Reading a Designed Interface: A Minibinder Against a DUF479 Domain Protein

The target is a DUF479 domain-containing protein from Parapedobacter; the sequence shown may be one domain of it. The binder is a 64-residue minibinder built from three helices.

Target sequence: MNFLSHYYFERYSHDPELVLGSILPDLIKNADRNMNVLPQKYEDRFGNNPKLQSIYQGWMRHVEVDRCFHSSAFFYDHTHGLRILLAPIVETTVIRPSFLSHITLELLLDHLLLHHKWVHESDFYEYLAAADREVTDRFLKLCGVQDTAFFFTYFNSFMRAQYVASYRDFGQITHAMVGICRRLWDVRLDEHQYSQITAVISAYTAELDGKFPLIFEEVQSKLS
Starting binder sequence: MKIRFDDLSPDAQDLILFAAYKTGYSLETVLEILLSRGVDLSYDDEEFEKFFGALFKDFYDFLR

Structures and outcomes here are all computed: a structure prediction model's view of the interface decides each one, and no assay has been run. Whether any of these sequences really binds is unknown.

The target's site is made mostly of helices, and it is mixed in character. Aromatic residues (F75, Y76, F99) and I103 offer greasy surface. Around them lie histidines (H70, H102), acids (D26, E64, D66, E106) and bases (R67, R83, R96). Loop residues M1, N36 and W185 sit at the edges.

The binder meets this site with helix 1 and helix 3. On helix 1, the binder's D11 and D14 form salt bridges with the target's R83 and R96. L17, F18 and Y21 supply nonpolar and aromatic contact, and K22 forms a salt bridge with the target's E106. On helix 3, the binder's F48, F52 and F56 lie against the target's F75 and Y76, while Y60, D61 and R64 face H70, R67 and E64. The backbone of the binder's L63 hydrogen-bonds to the target's Q40.

Each trial below edits the parent sequence, meaning the best design so far. An edit is carried forward only if the model ranks the result higher.

Trial 1. The edit is F56Y, on helix 3 of the binder. The model sees no real change, so the parent sequence stays as it was. In the parent, F56 packs against the target's H70 and F75. Tyrosine keeps both contacts and also touches S71. The likely reason for the even result is that the aromatic ring is retained, and the added hydroxyl brings no listed hydrogen bond.

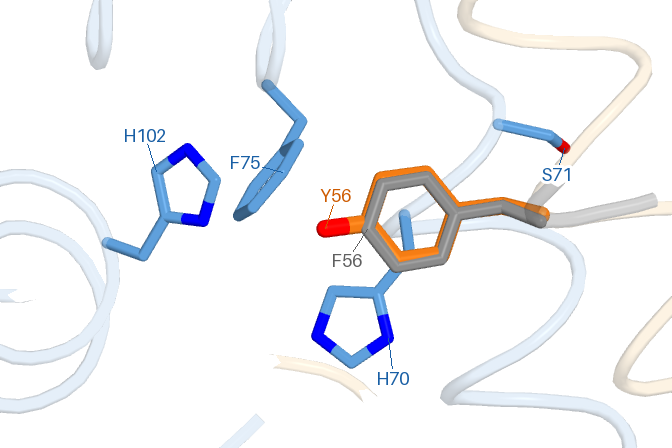
Close-up of F56Y, with the old side chain in gray, the new one in orange and the target's residues, including H70, S71, F75 and H102, in blue. In every panel, a dashed line is a polar contact in that particular model; the text follows the consensus of the predictions, so the two can differ.

Trial 2. The same position is edited again, this time as F56T. The result is a much poorer predicted binder, and F56 is kept. The parent's phenylalanine covers the target's H70 and F75. With threonine, the model no longer places the complex with confidence, so there are no new contacts to read. A reasonable inference is size: threonine is small and has no ring to cover these two aromatic residues. Read beside trial 1, this suggests that the position tolerates a change of polarity better than the loss of its ring.

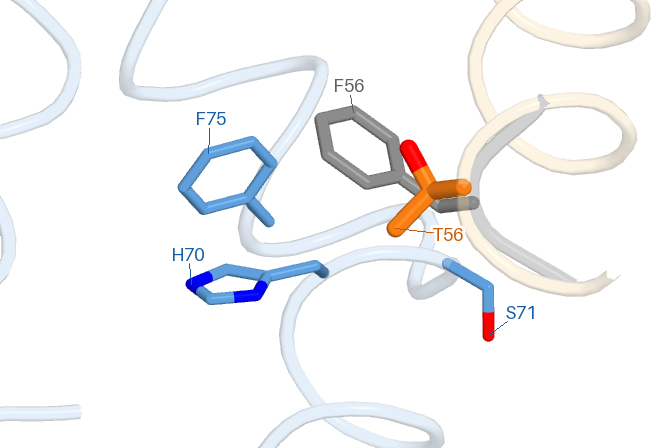
Close-up of F56T, with the target's H70, S71 and F75.

Trial 3. Three edits come together: K22E on helix 1, F52E on helix 3 and R64K in the loop after helix 3. By the model, the triple edit is about as likely to bind as the parent sequence, and none of it is carried forward. At position 22, the parent's lysine has a salt bridge with the target's E106. Glutamate keeps the hydrogen bond to the backbone of M1 and the contact with H70, but it now sits near three target acids, D26, D66 and E106. At position 52, phenylalanine's contacts with F75 and Y76 give way to a hydrogen bond from glutamate to H102. At position 64, lysine keeps the salt bridge with the target's E64 but no longer packs on R67. The binder's D14 also loses its hydrogen bond to S98. Like charges around E22 are a plausible cost, but this trial alone cannot say which edit helps and which hurts.

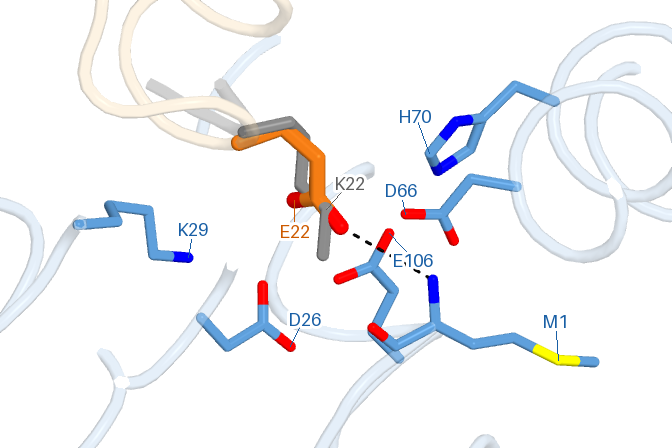
Close-up of K22E, with the target's M1, D26, K29, D66, H70 and E106.

Trial 4. The edit is G24Q, in the loop after helix 1. The model ranks it a poorer predicted binder, and glycine stays. In the parent, G24 only grazes the target's K29, R33, N34 and N36. With glutamine the interface is not confidently placed, so its contacts cannot be compared. One possible reason is size: glycine has no side chain, and glutamine must find room for a long one where the chain passes close to the target.

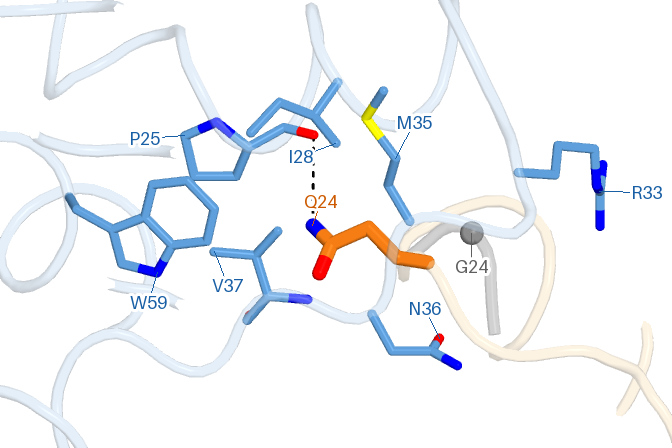
Close-up of G24Q, with target residues including P25, I28, R33, N36 and W59.

Trial 5. The edit is T23L, near the end of helix 1. It too is less likely to bind, by the model, and the parent sequence is unchanged. T23 is at the margin of the interface, with only a slight contact to the target's K29. No reliable pose is available for the leucine version. Leucine swaps a polar side chain for a greasy one where the only neighbor is a charged lysine, which may be unhelpful, but the contacts themselves do not explain the drop.

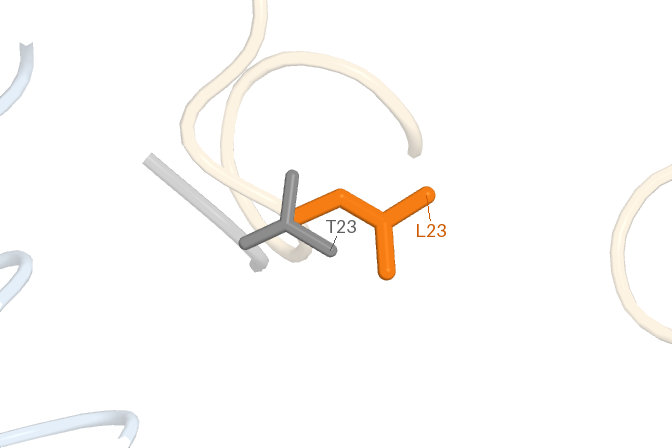
Close-up of T23L, where no target residue is close enough to be drawn.

Trial 6. The edit is F52E, on helix 3, now made alone. It is a far better predicted binder than the parent sequence, and E52 is carried forward. The old phenylalanine packs on the target's F75 and Y76. Glutamate gives up F75, keeps contact with Y76 and gains a hydrogen bond to H102. Elsewhere, the binder's K57 now touches S71 and is no longer listed close to R67, while D14 loses its hydrogen bond to S98. The gain probably reflects a polar, acidic side chain finding a polar partner in the histidine. The comparison with trial 3 is useful: the same edit there came with K22E and R64K and gave no net gain, so those two together appear to cancel its benefit.

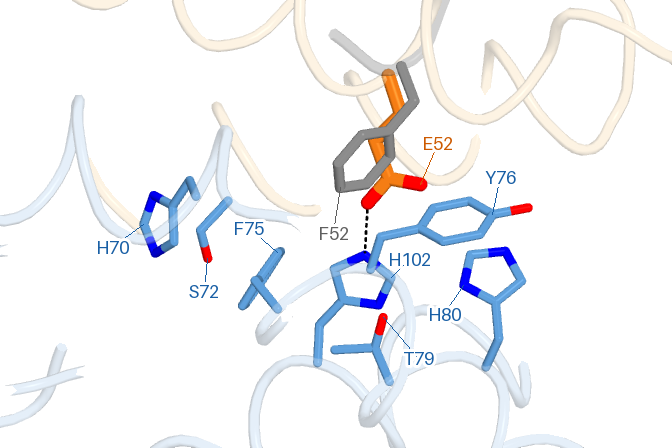
Close-up of F52E, with target residues including H70, F75, Y76, T79 and H102.

Trial 7. Three edits are made at once: Q13N on helix 1, and Y60A and L63V on helix 3. The model finds the combination much less likely to bind, so all three are dropped. In the parent, Q13 hydrogen-bonds to the target's R96. Y60 packs on D66, R67 and H70 and hydrogen-bonds to H70. The backbone of L63 hydrogen-bonds to Q40. None of these contacts can be traced in the edited complex, because its pose is uncertain. Y60A removes the most side chain, ring and hydroxyl both, and may well contribute, but the trial does not separate the three.

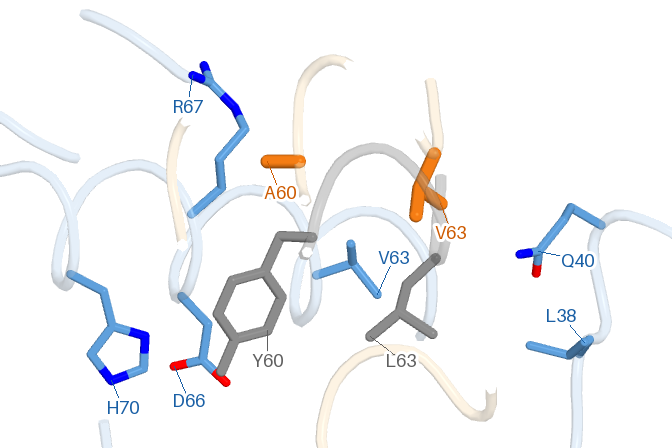
Close-up of Y60A and L63V, with target residues including L38, Q40, V63, D66, R67 and H70.

Trial 8. The edit is L63Q, at the end of helix 3. This single change gives a far poorer predicted binder, and leucine is kept. The hydrogen bond from position 63 to the target's Q40 is made by the binder's backbone, so it does not depend directly on the side chain. With glutamine there is no dependable pose to show whether it survives. The inference is that leucine's nonpolar character matters here, since the target's L38 and V63 are close by and glutamine is polar.

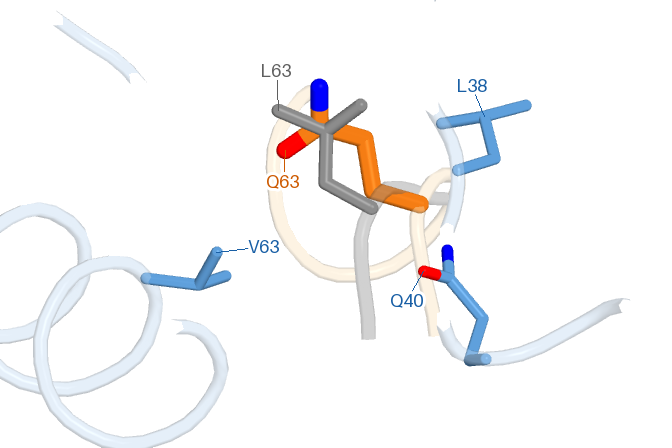
Close-up of L63Q, with the target's L38, Q40 and V63.

Trial 9. The edit is Y25F, in the loop after helix 1. It is a better predicted binder, and F25 joins E52 in the parent sequence. Both tyrosine and phenylalanine pack on the target's N36, so the local contact hardly changes. The binder's K57, some distance away in sequence, now packs on R67. The tyrosine hydroxyl has no listed hydrogen bond to the target, so losing it may cost little. Why the change should actually help is not clear from the contacts.

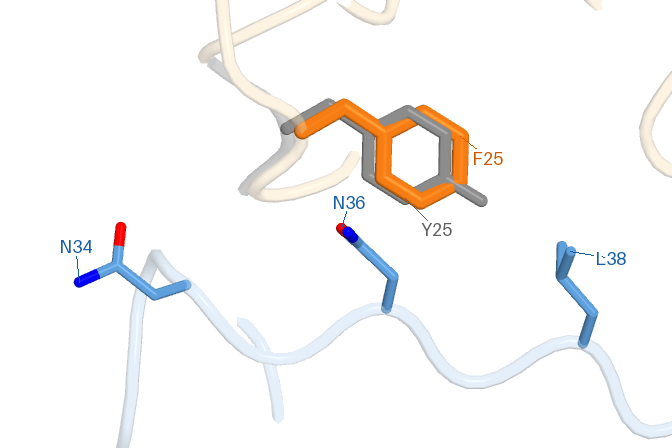
Close-up of Y25F, with the target's N34, N36 and L38.

Trial 10. The edits are L17I on helix 1, Y60W on helix 3 and R64H in the final loop. Together they make a much poorer predicted binder, and the parent sequence stands. Here the complex can still be read. I17 keeps F99, gains R96 and loses W185. W60 still packs on D66, R67 and H70 and adds the target's V63, but the hydrogen bond to H70 is gone. H64 replaces the salt bridge to E64 with a hydrogen bond, touches M60 and V63, and loses R67. Around them, K22 gains a salt bridge with D66 and F25 touches L38, while K57 loses R67. Weaker charge pairing at position 64 is one possible cost. Still, many contacts remain, and the list does not account for so large a fall or assign it to one edit.

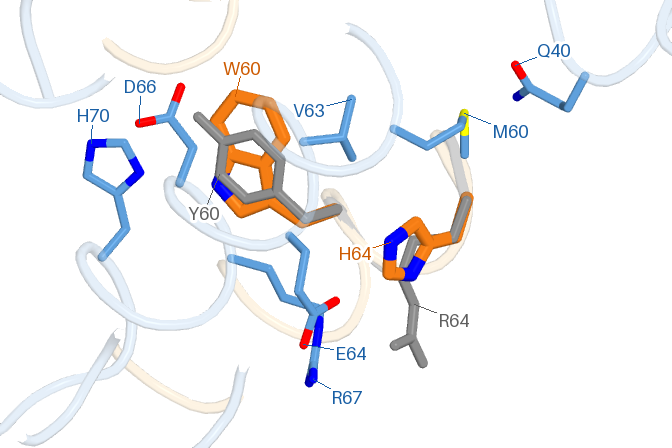
Close-up of R64H and Y60W, with target residues including M60, V63, E64, D66, R67 and H70.

Trial 11. Here F18T and Y21L on helix 1 are combined with R64I in the final loop. The model rates the result far less likely to bind, and the edits are not kept. The parent's F18 packs on the target's H70, F75, H102 and I103, and Y21 packs on F99, I103 and I180. R64 has its salt bridge with E64. The edits remove two aromatic rings and one positive charge, which is a reasonable explanation for the combined loss. With no trustworthy pose, the shares cannot be divided.

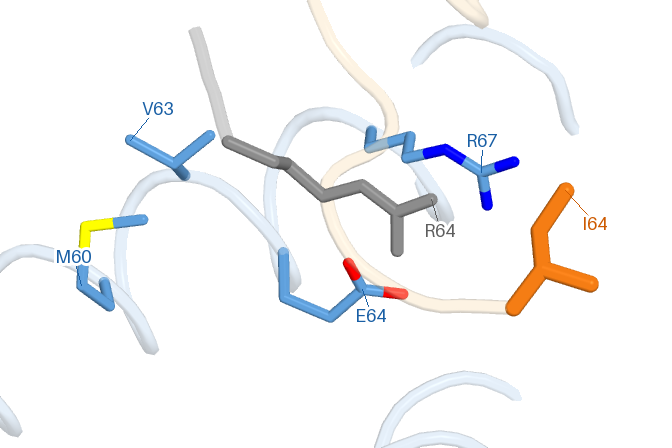
Close-up of R64I, laid onto the earlier design's pose, with the target's M60, V63, E64 and R67.

Trial 12. The edit is E52R, at the helix 3 position changed in trial 6. It is a much poorer predicted binder, and E52 stays. Arginine loses both the hydrogen bond to the target's H102 and the contact with Y76, and packs on F75 instead. The backbone of the binder's P10 gains a hydrogen bond to R96 and F25 touches L38, but F18 loses I103. The simplest inference is that the reversed charge no longer suits H102. A long side chain with some contact to F75 does not make up for it.

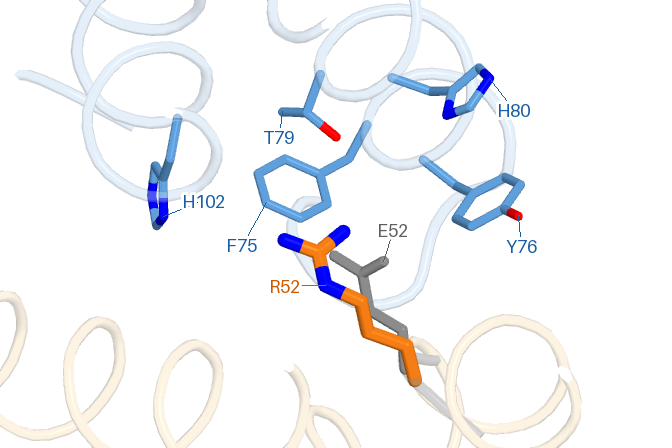
Close-up of E52R, with the target's F75, Y76, T79, H80 and H102.

Trial 13. The edits are G24A in the loop after helix 1, with Y60F and L63E on helix 3. As a set they are far less likely to bind, by the model, and the parent sequence is retained. Y60F keeps the ring but removes the hydroxyl, in a residue that hydrogen-bonds to the target's H70. L63E puts a charge where leucine packs on the target's V63. That second change is a plausible source of trouble, given the result of L63Q, but the interface is too uncertain to confirm it, and the edits are not tested singly.

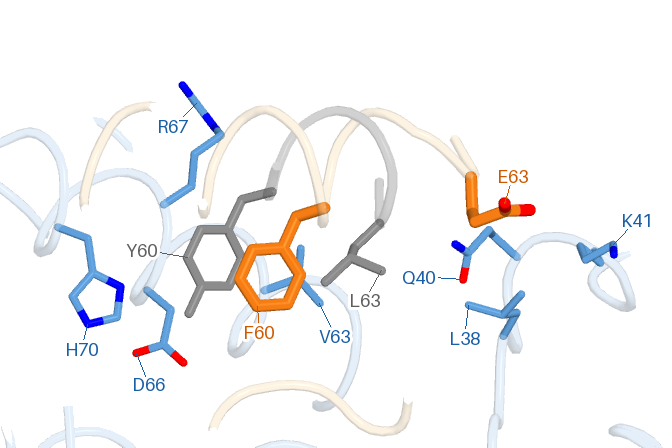
Close-up of Y60F and L63E, with target residues including L38, Q40, V63, D66, R67 and H70.

Trial 14. Three edits fall on or just after helix 1: F18I, Y21Q and F25H. The outcome is a much poorer predicted binder, and all three original residues remain. F18 and Y21 face the target's aromatic and aliphatic patch, including F75, F99, I103 and I180, while F25 packs on N36. Isoleucine is still greasy but has no ring, glutamine is polar, and histidine is a more polar ring than phenylalanine. Loss of aromatic, nonpolar surface is the likely common thread. No settled pose shows which replacement matters most.

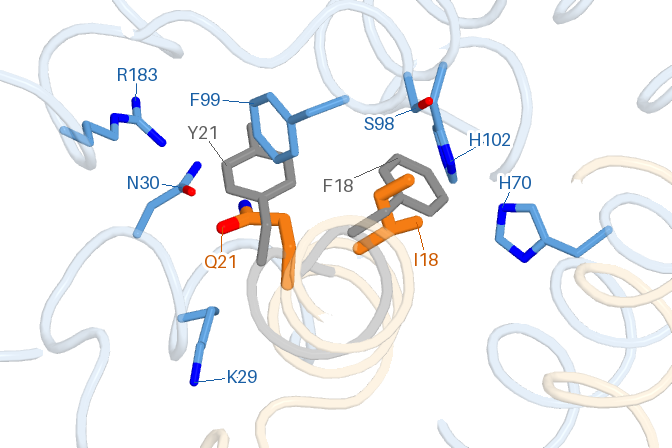
Close-up of F18I and Y21Q, with target residues including K29, H70, S98, F99 and H102.

Trial 15. The edits are P10R at the start of helix 1, T29Q on helix 2 and G53A on helix 3. The combination is a better predicted binder, and all three are carried forward. P10 only brushes the target's R96; R10 packs on it, although the two positive charges are close. T29 has no steady contact, whereas Q29 hydrogen-bonds to N36. G53 just reaches S71, and A53 packs on it. The binder's D61 also packs on R67. Added contact at three sparsely used positions may explain the gain, but the trial cannot say whether each edit helps.

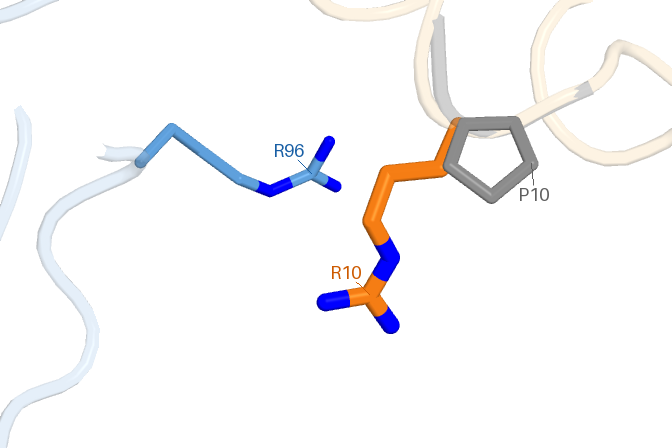
Close-up of P10R, with the target's R96.

The best design overall is the product of trial 15. It differs from the start by P10R, Y25F, T29Q, F52E and G53A, and the model ranks it a far better predicted binder than the starting sequence.

Final binder sequence: MKIRFDDLSRDAQDLILFAAYKTGFSLEQVLEILLSRGVDLSYDDEEFEKFEAALFKDFYDFLR

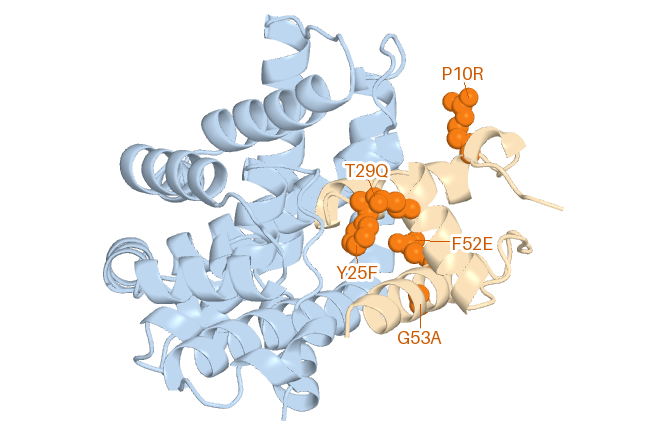
The whole final complex, with the target in pale blue, the binder in pale orange and the side chains that differ from the start as orange spheres.

What does this target want from a binder? The predictions favor an aromatic residue at position 56, against the target's H70 and F75: phenylalanine and tyrosine rank alike, and threonine falls far behind. They favor glutamate at position 52, where it can reach H102; phenylalanine is poorer and arginine much poorer. At position 63 they favor leucine over glutamine, and the combined trials with valine or glutamate give no reason to change it.

On helix 1, F18 and Y21 supply aromatic surface for F75, F99, I103 and I180. Both trials that replace them fail badly in the model, but always with other edits, so keeping them is prudent and not proven. The same caution covers Y60 and its contacts with H70. K22 and R64 pair with the target's acids E106 and E64, and the predictions lean toward keeping those positive charges. D11, D14 and D61 pair with R83, R96 and R67; they are never edited, so their value is inferred from contacts alone.

At the edges, phenylalanine is favored over tyrosine at position 25, glycine over glutamine at 24, and threonine over leucine at 23. R10, Q29 and A53 are favored as a group. The things to avoid are small or polar replacements in the aromatic core, a positive charge facing H102, and a polar side chain at position 63.